The target is a C-type lectin domain-containing protein from Diabrotica.

Target sequence: MFSFYILLGFLVCNIHAFNYVSRNSSSQHWFKIEGKEYFVEESFKGNYLTALHYCNYHKMQLVALESKEENDALLQQLKSTLSSYAEFWSAGSRQANERDWVWMSTGRPINVFDWGTGEPNNEGDEKCISLYYKNYSHGWWNDENCNNEIAVICETRDC

Starting nanobody, numbered sequentially rather than by an antibody scheme: QVQLQESGGGLVQPGGSLRLSCAASGFLAEFEVLRWYRQAPGEEREFVAFIMLLVGNTNYADSVKGRFTISRDNGKNTLYLQMNSLKPEDTAVYFCVAENPSEPDSWGQGTQVTVSS

Computed backbone of the complex, before any changes:
Amino acid sequence: MFSFYILLGFLVCNIHAFNYVSRNSSSQHWFKIEGKEYFVEESFKGNYLTALHYCNYHKMQLVALESKEENDALLQQLKSTLSSYAEFWSAGSRQANERDWVWMSTGRPINVFDWGTGEPNNEGDEKCISLYYKNYSHGWWNDENCNNEIAVICETRDC
Amino acid sequence: QVQLQESGGGLVQPGGSLRLSCAASGFLAEFEVLRWYRQAPGEEREFVAFIMLLVGNTNYADSVKGRFTISRDNGKNTLYLQMNSLKPEDTAVYFCVAENPSEPDSWGQGTQVTVSS
Repeated sequence: MFSFYILLGFLVCNIHAFNYVSRNSSSQHWFKIEGKEYFVEESFKGNYLTALHYCNYHKMQLVALESKEENDALLQQLKSTLSSYAEFWSAGSRQANERDWVWMSTGRPINVFDWGTGEPNNEGDEKCISLYYKNYSHGWWNDENCNNEIAVICETRDC
Repeated sequence: QVQLQESGGGLVQPGGSLRLSCAASGFLAEFEVLRWYRQAPGEEREFVAFIMLLVGNTNYADSVKGRFTISRDNGKNTLYLQMNSLKPEDTAVYFCVAENPSEPDSWGQGTQVTVSS
């Protein structure tokens, strides 16, 4: 009885993720990488918590790059698609205990990093991970002030 | 489904002002993300303005920053676009959009703005 209801809920969640956000202008990009969908919204401008809220509103989640393969594939899509460099919030944060990096969207610790040159720079106020694909020869992650207002990348949720 | 209807468009001289309204058939407060887009004949649809209602964040296309202001009527079901210092390149059909969390976005039918001497 319980197993059947859990399976049904999982199926509904996966089926509907695709249709929540559509491409309405050149600031919006959809990517599909190994069955996961990513939504890039360049016209968004908000702090870390606002980015989390935005993705959750759309029944998605702020992006968590949990493998080198996922990270590199998304970076390559951004490089081939965007005409200018931009900075995007990820779900990465150490705000919970000011020490350990976690993906706040999935609740899992960060074990695979792609820090840009000189990052993290150990600034006490830089407790969130942004993605700045310009520096792709030396990694593209930045530790960033969580209150800075930048763009967003959302991904489909795992149910 | 909310239904949206734009109004307030028209003919205006360069340097003039217009205020567009977008009336909703339901509560706009059910939506967190609202936008204005515009489209000139033969061109792709262009982002104009973005607002998150609860958190208050706004953003604008570079071409309209400092001239256009997105807002809503407090407690009402109306989204606004105040357009100042209008230029001929602002000529377009303007659309309001309410982003749905689980369904396709809700679009208005559009209102024409023409900036011409």

Every structure and binding effect described here is a computed prediction, not a measurement.

## Mutant 1

Problem: Is R35T/N57G predicted to bring a gain, a loss or no change in binding?

Solution: A large loss. In the parent sequence, Arg35 in CDR1 forms a salt bridge with target Glu41 and a hydrogen bond with target Ser43, while Asn57 in CDR2 bonds to the backbone of target Lys45. Threonine lacks arginine's reach and charge, and glycine has no side chain. The mutant cannot be placed reliably, and either change could be responsible.

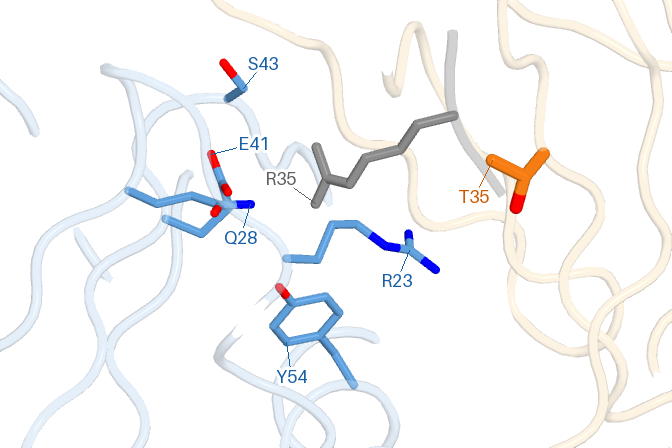
R35T beside target Glu41, Ser43 and Tyr54, with the old side chain gray, the new one orange and target residues blue. Only one of the repeated predictions is pictured each time, with dashes for its possible hydrogen bonds; the text counts only contacts that most of the models share.

## Mutant 2

Problem: Where does E32D/P101G land in predicted binding relative to the parent sequence?

Solution: Far below it. Glu32 in CDR1 hydrogen-bonds to target His53 and lies against target Tyr57, while Pro101 in CDR3 rests on target Tyr57 and Lys59. No dependable complex emerges for the mutant. Aspartate may be too short, or glycine may loosen the loop.

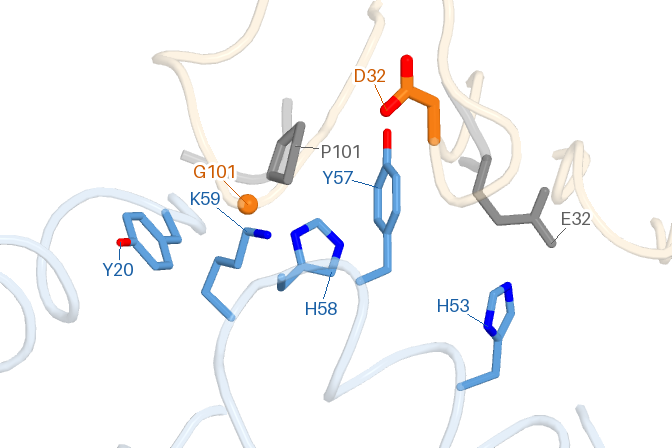
E32D/P101G laid onto the parent's pose, near target His53, Tyr57 and Lys59.

## Mutant 3

Problem: Is P101L/D105G predicted to bind more strongly than the parent sequence?

Solution: No, more weakly. Leu101 meets target His58 instead of Tyr57 and Lys59, and Gly105, also in CDR3, gives up the aspartate's hydrogen bond to target Asn24. Binder Glu99 gains a bond to target Gln28 but approaches the like-charged target Glu41, which may add to the cost.

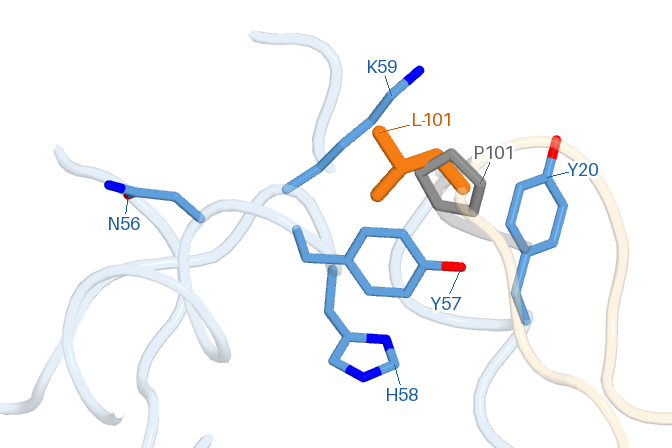
P101L near target Tyr57, His58 and Lys59.

## Mutant 4

Problem: True or false: R35Y is predicted to favor binding relative to the parent sequence.

Solution: False; it is predicted to disfavor binding strongly. Changing Arg35 alone leaves the binder without a trustworthy pose. Tyrosine can donate a hydrogen bond but cannot form a salt bridge with target Glu41, suggesting that the positive charge matters.

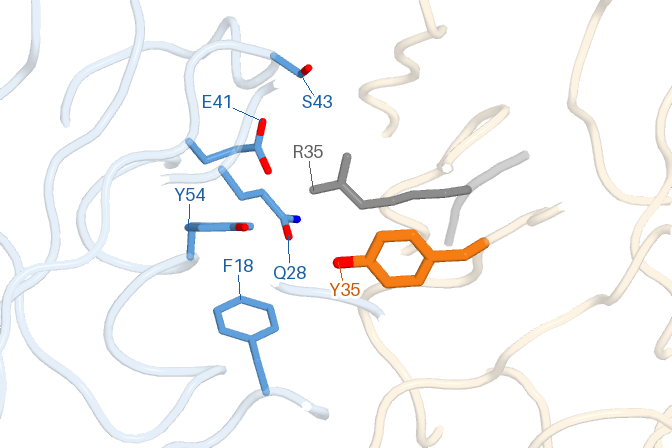
R35Y near target Glu41, Ser43 and Tyr54.

## Mutant 5

Problem: Imagine a binder differing from the parent sequence only by E32T/E103H. How would its predicted affinity compare?

Solution: It would be lower. Thr32 loses the bond to target His53 and only grazes target Tyr57. In CDR3, His103 loses the glutamate's faint contact with target Asn19 and Tyr20. Binder Phe31 moves against target His53 and Tyr57, but binder Val33 leaves Tyr57, and binder Phe50 and Met52 leave target Tyr54. Weaker packing on these aromatic rings is a plausible cause.

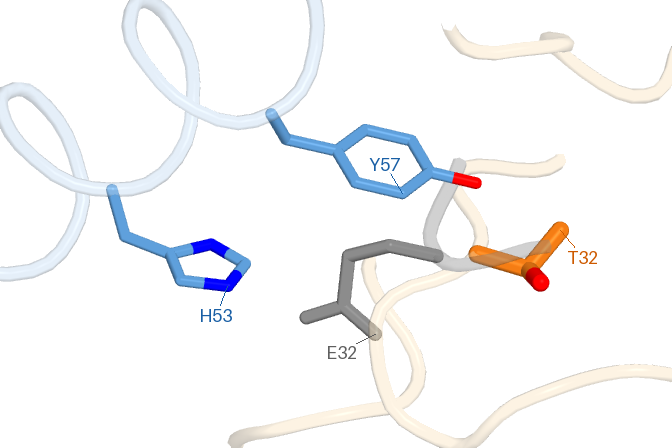
E32T near target His53 and Tyr57.

## Mutant 6

Problem: Is E99S/N100R bad news for predicted binding?

Solution: Yes, it suffers. In CDR3, Ser99 keeps the backbone hydrogen bond to target Tyr57 but loses the glutamate's bonding and packing with target His58. Arg100, like the asparagine before it, hardly engages the target. Despite some new packing elsewhere, binder Arg35 and Asp105 lose their bonds to target Ser43 and Asn24, respectively.

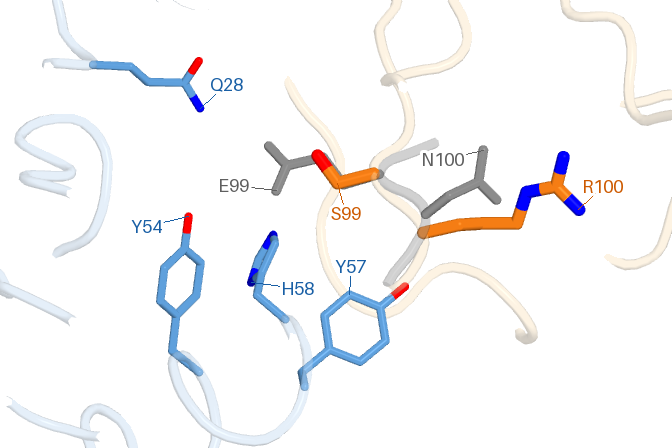
E99S/N100R near target Tyr54, Tyr57 and His58.

## Mutant 7

Problem: Does the prediction for E99R show a gain, a loss or no change?

Solution: A large loss, with no reliable placement on the target. This change reverses the charge of the side chain that bonds to target His58 and adds length. Together with the serine mutant, it suggests that glutamate's reach and ability to accept a hydrogen bond suit this spot.

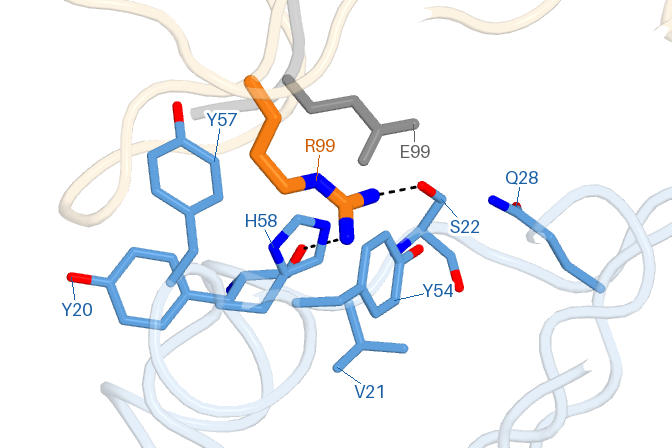
E99R near target Gln28, Tyr57 and His58.

## Mutant 8

Problem: Where does the prediction place E30N relative to the parent sequence?

Solution: About on par. Both side chains at this CDR1 position only brush target Tyr57, so the charge seems dispensable. A salt bridge appears between framework Glu44 and target Arg23 without a clear benefit. The parent sequence is kept.

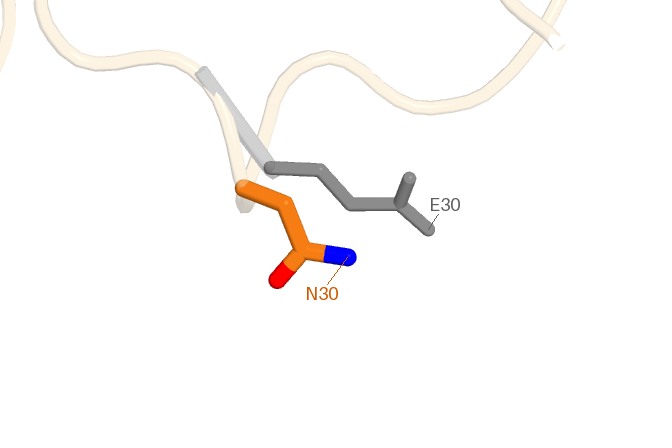
E30N, with no target residue close enough to draw.

## Mutant 9

Problem: Is S102R expected to be a stronger binder than the parent sequence?

Solution: No, a much weaker one. Ser102 in CDR3 sits against target Tyr20, and with arginine the complex becomes uncertain. A long, positive side chain may be crowded here or repelled by nearby target Lys59.

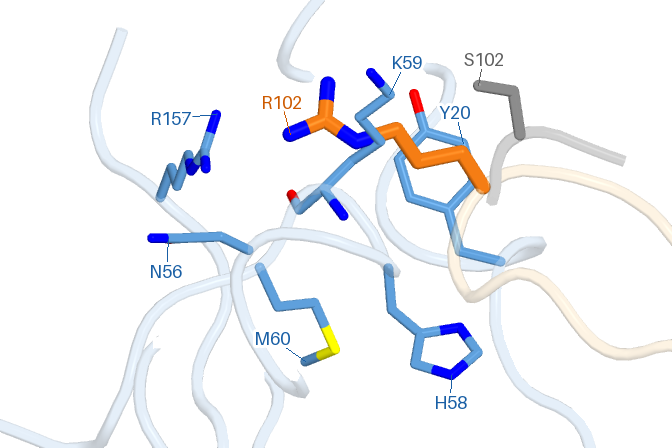
S102R laid onto the parent's pose, near target Tyr20, Lys59 and Arg157.

## Mutant 10

Problem: True or false: E32Y/N100G would improve on the modelled binding of the parent sequence.

Solution: False; modelled binding falls. Tyr32 still lies against target Tyr57 but loses the glutamate's hydrogen bonds, while Gly100 remains peripheral. Binder Val33 and Phe50 lose contact with target Tyr57 and Tyr54, respectively, and framework Tyr37 trades packing on target Asn24 for a bond to target Gln28. Glu32 looks useful, though no mutant changes it alone.

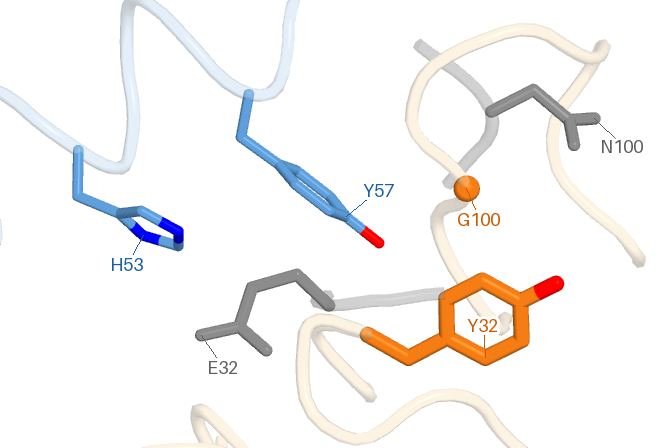
E32Y/N100G near target His53 and Tyr57.

## Mutant 11

Problem: Suppose the parent sequence acquires F50I/P101S. How would its predicted affinity compare?

Solution: It would be higher. Ser101 stays against target Tyr57 and adds a hydrogen bond to its backbone, which proline cannot donate. In CDR2, Ile50 gives up the phenylalanine's packing on target Phe44 and Tyr54 and only skims target Ser43. Binder Tyr37 gains a bond to target Gln28, while binder Asp105 loses its bond to target Asn24. The serine's bond may help, but neither change is tested alone. Both are carried into the new parent sequence.

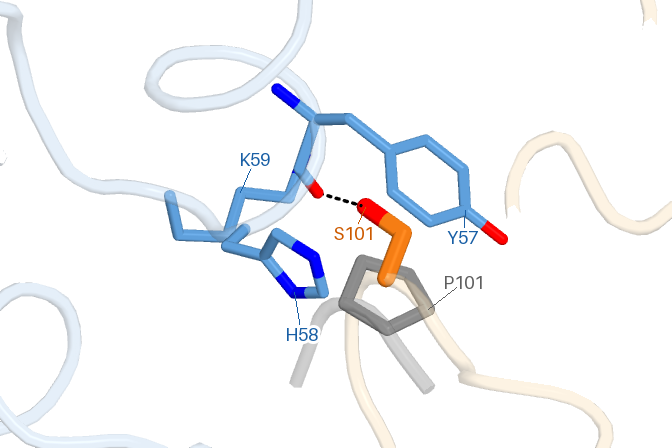
P101S near target Tyr57, His58 and Lys59.

## Mutant 12

Problem: Does R35Y spell trouble for predicted binding in this new parent sequence?

Solution: Yes, serious trouble. Binder Arg35 now bonds to target Tyr54 as well as Ser43, while keeping its salt bridge with target Glu41. Tyrosine again yields no credible pose, so the dependence on arginine appears to hold in both backgrounds.

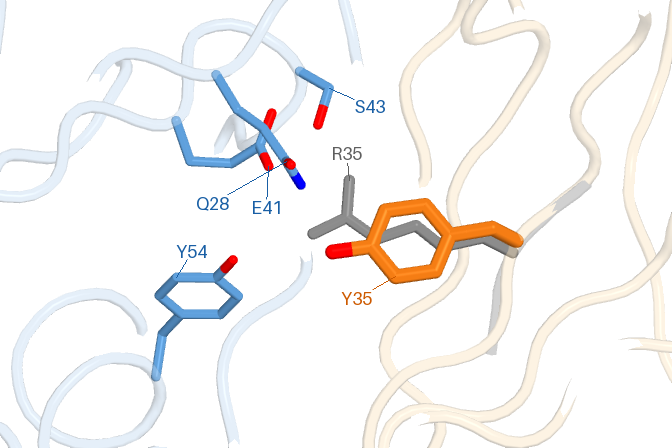
R35Y near target Gln28, Glu41, Ser43 and Tyr54.

## Mutant 13

Problem: Should I50Y give a gain, a loss or no change in computed binding?

Solution: A large loss. Tyr50 reaches target Phe44 and bonds to the backbone of target Lys45, far more contact than isoleucine makes. However, binder Met52, Tyr37 and Pro104 lose their packing on target Phe44, Asn24 and Tyr20, respectively. Since the starting design accommodates phenylalanine, the added hydroxyl may help pull the binder into a poorer fit.

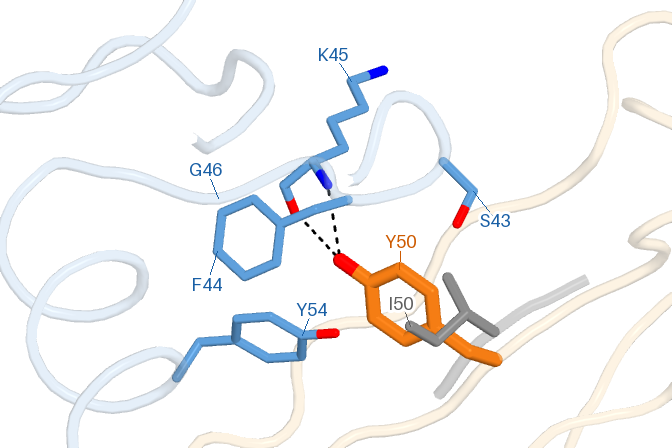
I50Y near target Ser43, Phe44, Lys45 and Tyr54.

## Mutant 14

Problem: Where does R35S/I50S fall against the parent sequence in predicted binding?

Solution: Far below it, with no well-defined complex. Ser35 cannot supply the salt bridge to target Glu41, and Ser50 removes hydrophobic bulk near target Ser43. Losing Arg35 could suffice, judging from earlier mutants, so little can be concluded about Ser50.

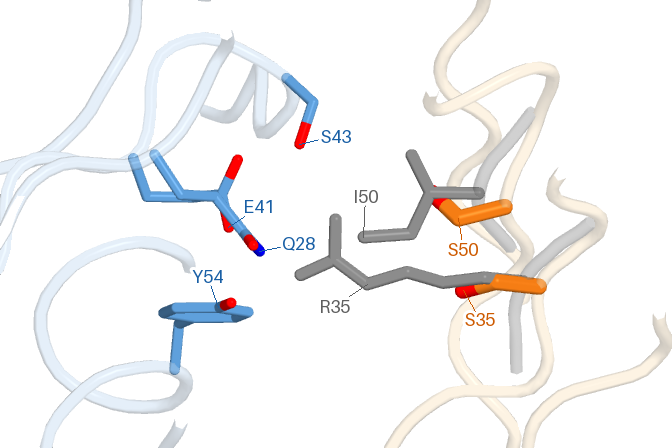
R35S/I50S laid onto the parent's pose, near target Glu41, Ser43 and Tyr54.

## Mutant 15

Problem: Does S102G make a stronger predicted binder than the parent sequence?

Solution: No, a roughly equivalent one. Ser102 now makes only glancing contact with target Tyr20 and Lys59, and glycine does much the same. Given the arginine result, staying small seems more important than having a hydroxyl. Serine is retained.

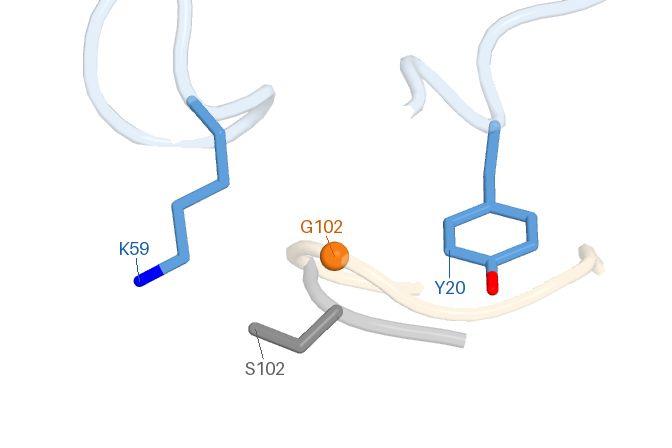
S102G near target Tyr20 and Lys59.

## Mutant 16

Problem: True or false: relative to the parent sequence, N57V is expected to favor binding.

Solution: True. Binder Val57 exchanges the asparagine's hydrogen bond to the backbone of target Lys45 for packing against target Phe44 and Thr50. Binder Val55 also meets target His53, although binder Met52 leaves target Thr50 and binder Glu99 packs less against target His58. The ring and methyl group of this target patch probably suit a compact nonpolar partner. The change is kept.

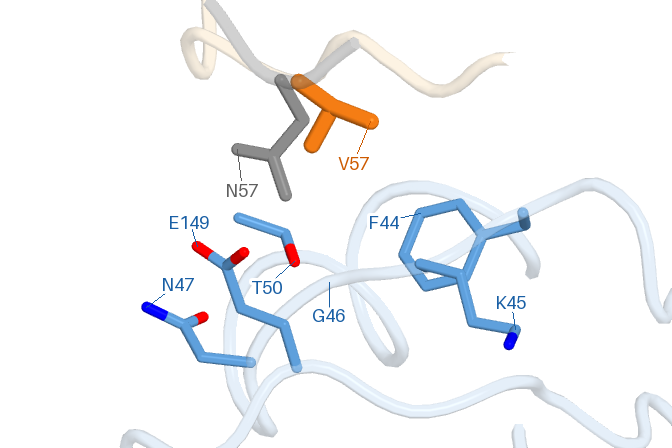
N57V near target Phe44, Lys45 and Thr50.

## What the target wants

The best design carries F50I/N57V/P101S. It has a confidently modelled interface and is predicted to bind far better than the starting nanobody.

Final sequence: QVQLQESGGGLVQPGGSLRLSCAASGFLAEFEVLRWYRQAPGEEREFVAIIMLLVGVTNYADSVKGRFTISRDNGKNTLYLQMNSLKPEDTAVYFCVAENSSEPDSWGQGTQVTVSS

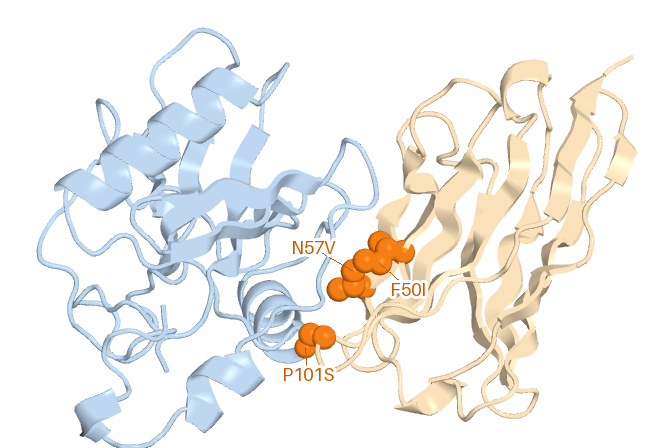
The final complex, with the target pale blue, the binder pale orange and the changed side chains as orange spheres.

The predictions favor a long, positive Arg35 facing target Glu41, Ser43 and Tyr54. They also favor Glu99 and, less certainly, Glu32 as hydrogen-bond partners for His58 and His53 on the target helix. Nonpolar binder residues Val33, Met52, Val55 and Val57 cover that helix and neighboring target Phe44, while framework Tyr37 and Trp107 rest on target Asn24.

Binder Ile50 and Ser101 are favored as a pair, although Ser101 lies against target Lys59 in the final model and no longer shows its bond to target Tyr57. Binder position 102 does best when small, and position 30 tolerates losing its charge.

The predictions argue against replacing Arg35, placing arginine at binder position 99 or 102, or placing tyrosine at binder position 50. A new local contact can come at the expense of packing across the rest of the interface.